Scientist: The target is a metallophosphoesterase family protein from Eubacteriales: MLPDNDHTIEIMNKTKTPIILCGHTHVQSKFINNLKCLLNPGSVGVSLFREGRTQFLILHGSKTTWSEEFVSLEYNVDDVINDMYNAKLNEHAPYWSLITETILRGGNISHGRVLSKAMELCKEKTGVCVWPDIPEEYWEQAVNEILEI

The starting binder is an antibody Fv: VH: EVQLQESGPSLVKPSQTLSLTCSVTGDSVTSRSWSWIRKFPGNKLEYMGYISSSGNTYYHPSLKSRISITRDTSKNQHYLQLSSVTTEDTATYYCANGFLQYWGEGTLVTVSA VL: DIVLTQSPATLSVTPGDSVSLSCRASQSVYRFLHWYQQKSHESPRLLIKYADMLSSGIPSRFSGSGSGTDFTLSINSVETEDFGMYFCQQTQEKPRTFGGGTKLEIK

Predicted structure:
Amino acid sequence: MLPDNDHTIEIMNKTKTPIILCGHTHVQSKFINNLKCLLNPGSVGVSLFREGRTQFLILHGSKTTWSEEFVSLEYNVDDVINDMYNAKLNEHAPYWSLITETILRGGNISHGRVLSKAMELCKEKTGVCVWPDIPEEYWEQAVNEILEI
Amino acid sequence: EVQLQESGPSLVKPSQTLSLTCSVTGDSVTSRSWSWIRKFPGNKLEYMGYISSSGNTYYHPSLKSRISITRDTSKNQHYLQLSSVTTEDTATYYCANGFLQYWGEGTLVTVSA
Amino acid sequence: DIVLTQSPATLSVTPGDSVSLSCRASQSVYRFLHWYQQKSHESPRLLIKYADMLSSGIPSRFSGSGSGTDFTLSINSVETEDFGMYFCQQTQEKPRTFGGGTKLEIK
Repeated sequence: MLPDNDHTIEIMNKTKTPIILCGHTHVQSKFINNLKCLLNPGSVGVSLFREGRTQFLILHGSKTTWSEEFVSLEYNVDDVINDMYNAKLNEHAPYWSLITETILRGGNISHGRVLSKAMELCKEKTGVCVWPDIPEEYWEQAVNEILEI
Repeated sequence: EVQLQESGPSLVKPSQTLSLTCSVTGDSVTSRSWSWIRKFPGNKLEYMGYISSSGNTYYHPSLKSRISITRDTSKNQHYLQLSSVTTEDTATYYCANGFLQYWGEGTLVTVSA
Repeated sequence: DIVLTQSPATLSVTPGDSVSLSCRASQSVYRFLHWYQQKSHESPRLLIKYADMLSSGIPSRFSGSGSGTDFTLSINSVETEDFGMYFCQQTQEKPRTFGGGTKLEIK
């Protein structure tokens, strides 16, 4: 759920609660509309645009109000990447491994953007293509196009 | 197998427009991004620009006022035009796909009076 | 622009030697660093993509390593067909740039 688009605003207007929690984008955010608040805590494992940080949110409750605390903590990115290579993720899923490593180091890429592009490219060439049945060539092409080749 | 072949003049006079054609076989010109690269005397490579599968273009900033990359779907070709050339544009010109896996043979273009 | 500095400029070796070629980026390119070979009178050939992925059809004596700013192309037991120019290229950021090249020549 992306902040400040018409679909997001429509959902916020239909809810009864003053606070709405969402995920999926892996980006910490707060969006306010009509005294309602949409909060995205970010990602513990694969935070976007936040090199070496694990992200979550703490809600503090009182009798009358809620307050939010966005938390972003550092961790050893090199250790995580070494674990990925020791587990041979780079051999079993080379482009998924490439995307994950880039995200962990703060690069401007996401699994969702690449997957969507890979499916689009595969569907254009073969007429049908659905996860997980995406040939590796489309993953490579998608990575290249997302980096604005 | 994707194959690329450059064609065009080998000699161009200063101030003229350099026009090169890249003929694509083994894939549709609209299915990939297509790039132009040149190699100067002294082995310096320059990435000139591309045309994407959707038809959007990117040009190296130093060339942006003089370069055009286009395509013709019916002929399965893409094209480089470089206007107002000088002797400094003397180079071997290559066409390639967007991530430079498939390259043409290259064509030497000399700019000389 | 991201500058790629390749060293050495020339490397003279005997077939059978093992060698390492360096490419250093002026800022992080993560793993978006690729290696090409160009022999005399030939077009460039993609050897290594994304720092360490061997391109299809490339012999296993070639390998790549590194991330961020420091990258290495290694050739284990150089063969006579390996002599020529080697270029690195980054695709992290536009304009895409190449290094100045390393010439691998017979001693």

Where do they meet?

Colleague: On a mostly helical surface. The structures and binding effects here are all computed, not measured. With each chain numbered sequentially, the light chain covers a hydrophobic patch around target Y95, L98 and L147, bordered by acidic E101 and E140. The heavy chain reaches target K125 and the stretch from Q141 to I149.

Scientist: Would you keep the light-chain R96→M variant or drop it?

Colleague: Either way; predicted binding hardly shifts. This CDR-L3 arginine hydrogen-bonds to the backbone of target E148, while methionine finds no lasting contact. That bond seems dispensable here. The starting design remains the running best.

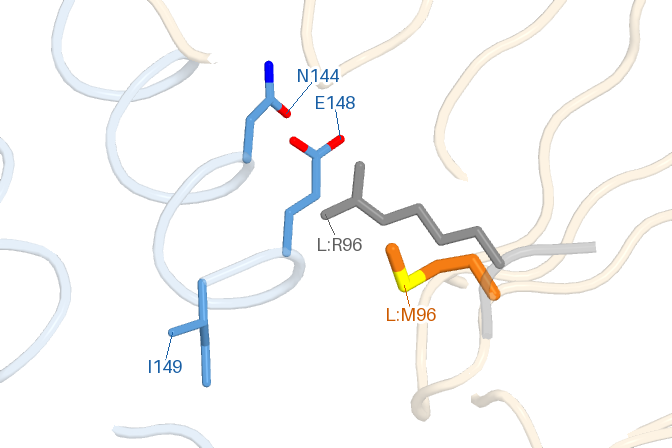
Light-chain R96→M, with the old side chain gray, the new one orange, and target N144, E148 and I149 blue. Dashes in these pictures mark polar contacts in a single prediction; the text counts only contacts that most of the models share.

Scientist: Does the heavy-chain F99→L variant retain less affinity than the running best?

Colleague: No, it is predicted to hold more, and it becomes the running best. In CDR-H3, phenylalanine rests against target Q141 and N144, whereas leucine meets E140 and N144. The smaller, branched side chain may fit this helix better, even though light-chain Y30 loses contact with target G106.

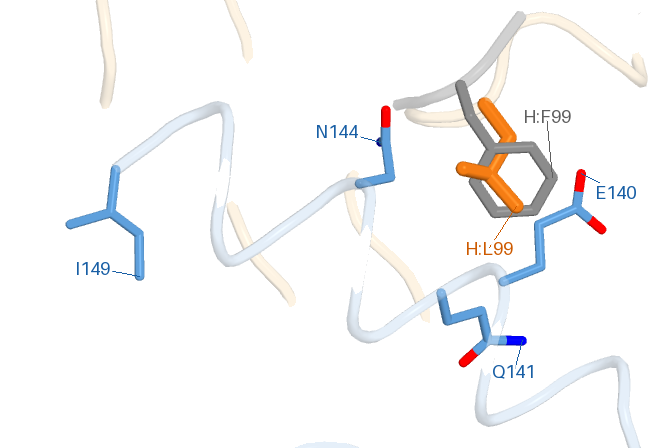
Heavy-chain F99→L with target E140, Q141, N144 and I149.

Scientist: Does light-chain R31→M impair binding?

Colleague: Yes, predicted binding is severely impaired, so arginine stays. From CDR-L1 it forms a salt bridge with target E101, hydrogen-bonds to Y85 and lies against L98. With methionine, no reliable bound arrangement emerges. A long nonpolar side chain apparently cannot replace those polar interactions.

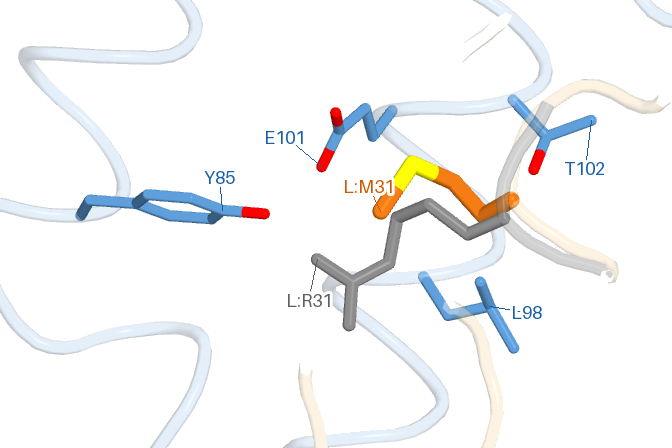
Light-chain R31→M with target Y85, L98, E101 and T102.

Scientist: What consequence does light-chain Y50→Q have?

Colleague: Modelled binding becomes much weaker, and the mutation is dropped. This CDR-L2 tyrosine nestles against target Y95, L98 and V143. The glutamine variant cannot be placed with confidence, probably because a flexible amide is a poor substitute for a broad ring on a hydrophobic patch.

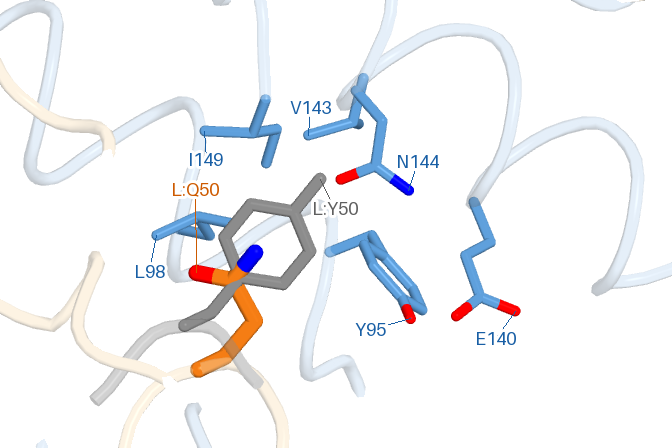
Light-chain Y50→Q with target residues including Y95, L98 and V143.

Scientist: What happens to binding if we go with light-chain T91→I?

Colleague: It is predicted to improve, making this the running best. Threonine in CDR-L3 only grazes target L147, while isoleucine sits firmly against it. Replacing a hydroxyl with extra hydrocarbon plausibly suits that leucine. Light-chain Y30 also regains its contact with target G106.

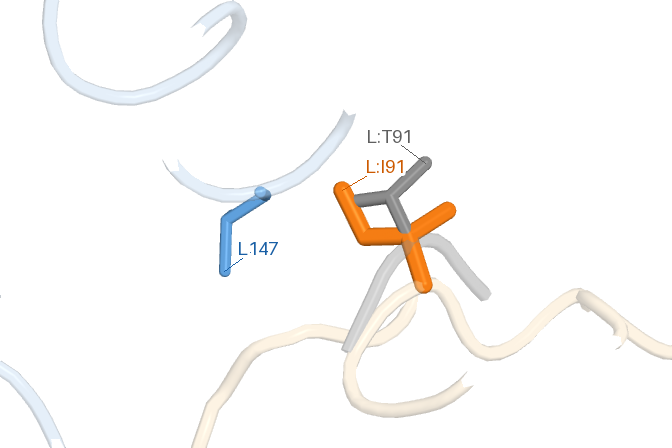
Light-chain T91→I with target L147.

Scientist: Heavy-chain S33→F: good idea or bad idea for binding?

Colleague: Neither, really. Computed binding holds steady, so serine stays. This CDR-H1 position trades a hydrogen bond to target E148 for ring contact with E145. Meanwhile, light-chain K94 gains contact with target I149, and heavy-chain Y50 loses its bond to the target E148 backbone. The gains and losses may cancel.

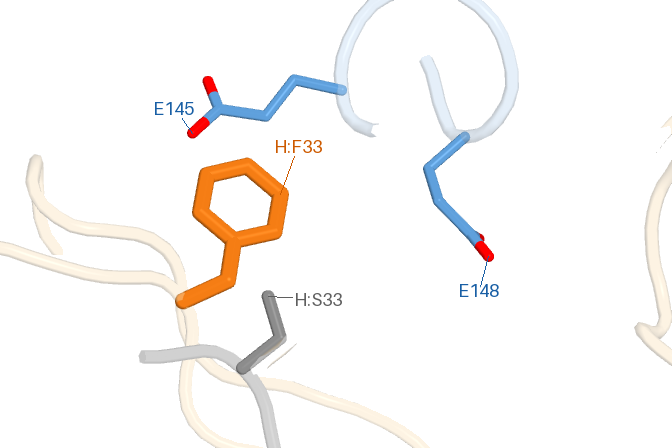
Heavy-chain S33→F with target E145 and E148.

Scientist: Would you keep or drop light-chain M53→V?

Colleague: Drop it; predicted binding suffers badly. The CDR-L2 methionine lies across target P94 and Y95, and the valine variant has no dependable placement. Being hydrophobic seems insufficient here, since short, branched valine probably lacks the reach.

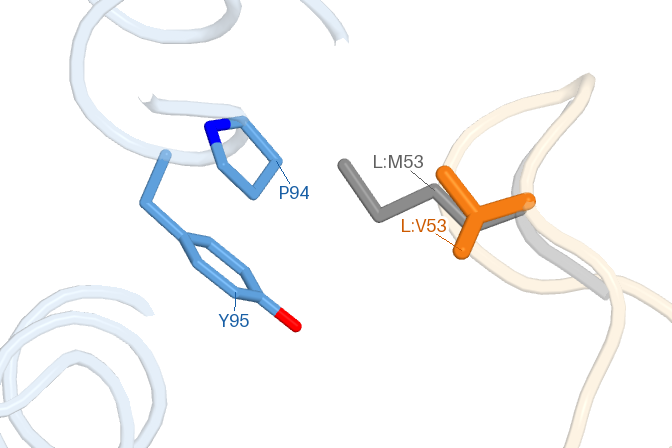
Light-chain M53→V, laid onto the earlier design's pose, with target P94 and Y95.

Scientist: Does light-chain F32→S leave less affinity than the running best has?

Colleague: Yes, far less by prediction, so phenylalanine stays. Its ring in CDR-L1 spans target L98, T102 and L147, linking separate helical stretches. How the serine variant would sit is uncertain, but a small polar residue would likely leave that surface uncovered.

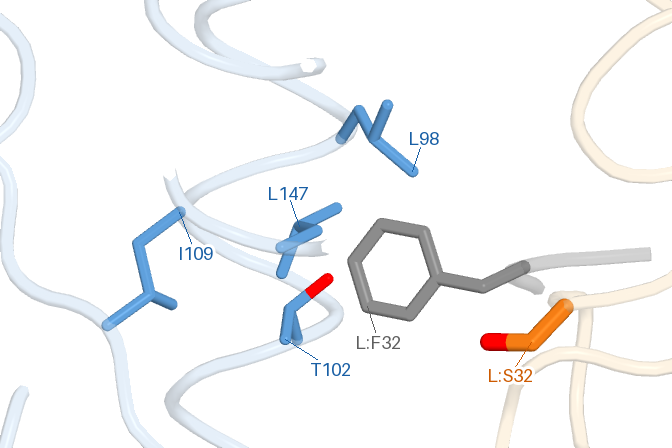
Light-chain F32→S with target L98, T102, I109 and L147.

Scientist: Does light-chain R96→S impair binding?

Colleague: Yes, modelled binding is impaired, and arginine is retained. In the running best it leans against target E148, while serine makes no persistent contact. Methionine also lacks one yet is tolerated, so contacts alone don't explain the difference. Side-chain bulk may matter, though the two mutations are made in different backgrounds.

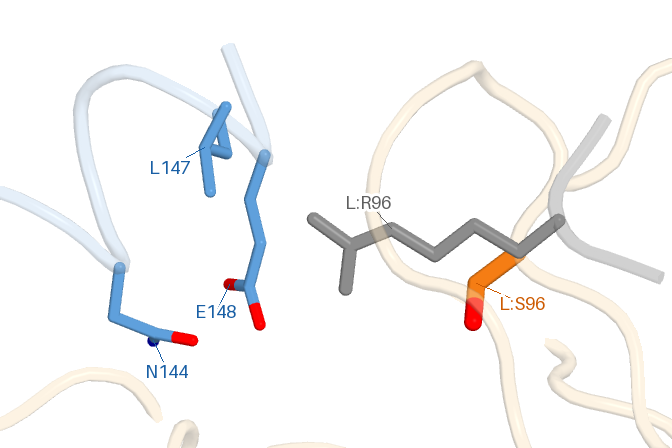
Light-chain R96→S with target N144, L147 and E148.

Scientist: What does heavy-chain Y50→W do to binding?

Colleague: Predicted binding becomes stronger, and this is the new running best. The CDR-H2 tyrosine touches target E148 and hydrogen-bonds to its backbone. Tryptophan gives up that bond but covers both E145 and E148. Nearby, heavy-chain Y47 gains a hydrogen bond to target E148, the heavy-chain G98 backbone gains one to target N144, and heavy-chain L99 meets target Q141. The wider ring, these adjustments or both could account for the gain.

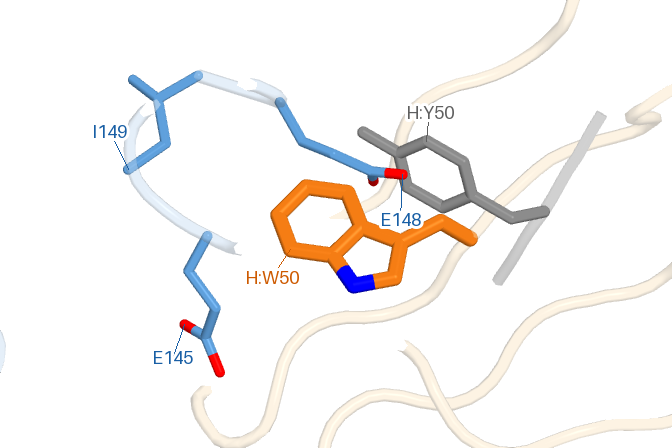
Heavy-chain Y50→W with target E145, E148 and I149.

Scientist: What happens if we go with heavy-chain S31→T?

Colleague: Nothing really; expected binding is roughly unchanged, and serine stays. In CDR-H1 it just brushes target K125 and Q141, and threonine brushes only K125, so the extra methyl seems to have little to engage. Target E148 gains contact with heavy-chain Y58 but loses its bond to heavy-chain Y47.

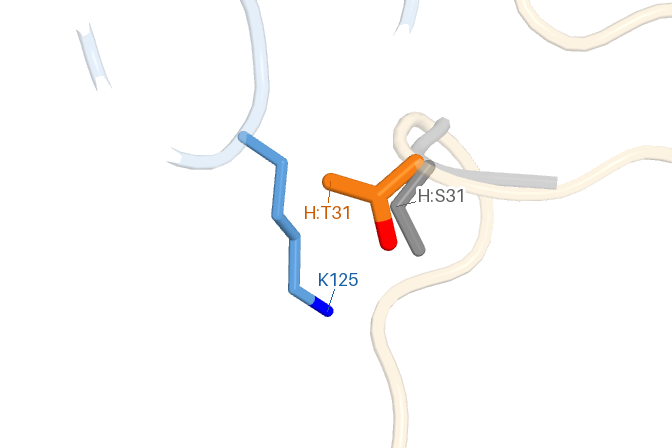
Heavy-chain S31→T with target K125.

Scientist: Light-chain K94→Y: good idea or bad?

Colleague: Bad idea; predicted binding drops, so lysine stays. From CDR-L3 it hydrogen-bonds to the backbone of target E148 and I149. Tyrosine still touches and bonds to E148, but the I149 bond disappears, as does the one between heavy-chain Y47 and target E148. A flexible, positive side chain may better suit this acidic end of the target chain.

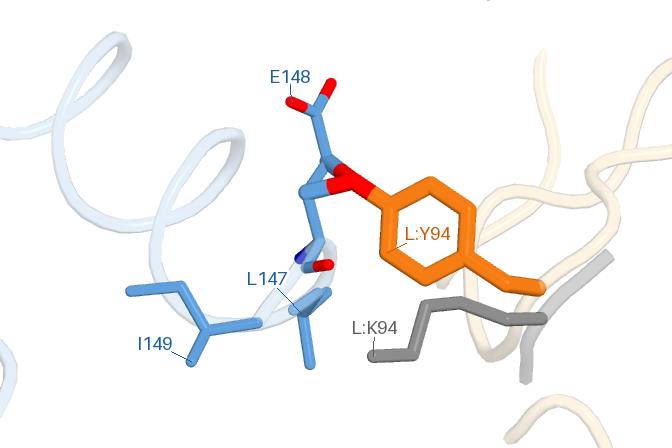
Light-chain K94→Y with target L147, E148 and I149.

Scientist: Would you keep the heavy-chain S53→R variant or drop it?

Colleague: Keep it as the running best; computed binding improves. The CDR-H2 serine scarcely reaches target L121, E124 and E145. Arginine lies along L121 and E145 and forms salt bridges with target E120, E124 and E145, which presumably outweigh the nearby positive charge of target K117.

The surroundings shift too. Heavy-chain S31, S33 and Q101 gain hydrogen bonds to target Q141, E148 and E140, respectively. Heavy-chain Y47 and G98 lose theirs, and heavy-chain W50 no longer covers target E145.

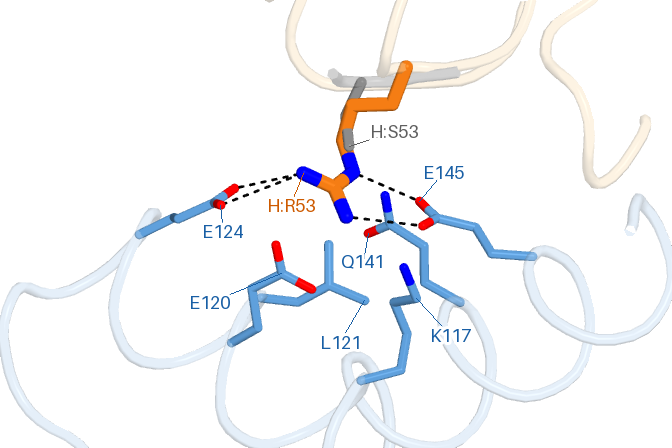
Heavy-chain S53→R with target residues including K117, E120, L121, E124 and E145.

Scientist: Does the light-chain R31→Y variant retain less affinity than the running best?

Colleague: Yes, it is predicted to retain far less, so arginine stays. Tyrosine keeps the contacts with target L98 and E101, adds T102 and R105, and hydrogen-bonds to E101 and R105. Light-chain D52 also gains a bond to target Y85. But the salt bridge to target E101 is gone, along with the one from heavy-chain R53 to target E120. Since methionine also fares poorly here, the positive charge probably matters more than added contact.

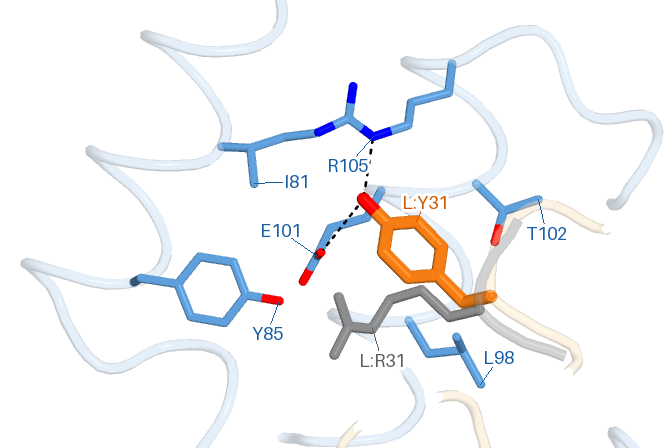
Light-chain R31→Y with target residues including Y85, L98, E101, T102 and R105.

Scientist: Which design comes out best overall?

Colleague: The one combining heavy-chain Y50→W, S53→R and F99→L with light-chain T91→I. Its interface is confidently modelled, and its predicted binding is far better than the starting design's.

Its sequence is: VH: EVQLQESGPSLVKPSQTLSLTCSVTGDSVTSRSWSWIRKFPGNKLEYMGWISRSGNTYYHPSLKSRISITRDTSKNQHYLQLSSVTTEDTATYYCANGLLQYWGEGTLVTVSA VL: DIVLTQSPATLSVTPGDSVSLSCRASQSVYRFLHWYQQKSHESPRLLIKYADMLSSGIPSRFSGSGSGTDFTLSINSVETEDFGMYFCQQIQEKPRTFGGGTKLEIK

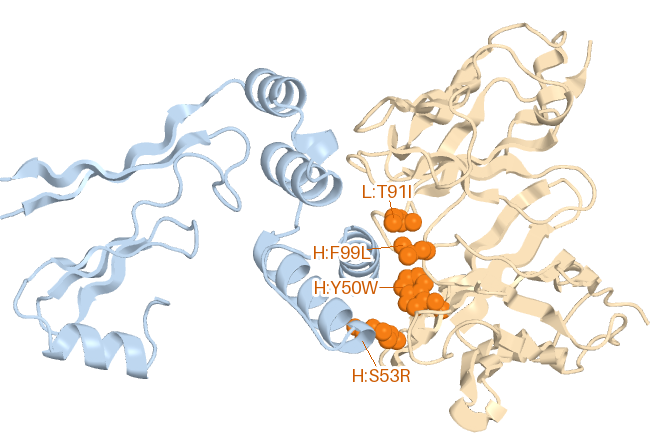
The final complex, with the target pale blue, the binder pale orange, and side chains that differ from the start as orange spheres.

Scientist: So what does this target want from a binder?

Colleague: The predictions favor a well-covered hydrophobic patch with positive charges around it. Over target P94, Y95, L98, V143 and L147, that means rings at light-chain F32 and Y50, a long nonpolar side chain at light-chain M53 and a branched one at light-chain I91. Along the target's last helix, they prefer leucine to phenylalanine at heavy-chain 99 and tryptophan to tyrosine at heavy-chain 50, so the best size depends on the spot.

For the acidic surroundings, they favor long, basic side chains: light-chain R31 at target E101, light-chain K94 at target E148 and I149, and heavy-chain R53 among target E120, E124 and E145.

They argue against shrinking the residues on the hydrophobic patch, removing the charge at light-chain 31 or 94, or cutting light-chain 96 down to serine. The added bulk tried at heavy-chain 31 and 33 brings no predicted benefit.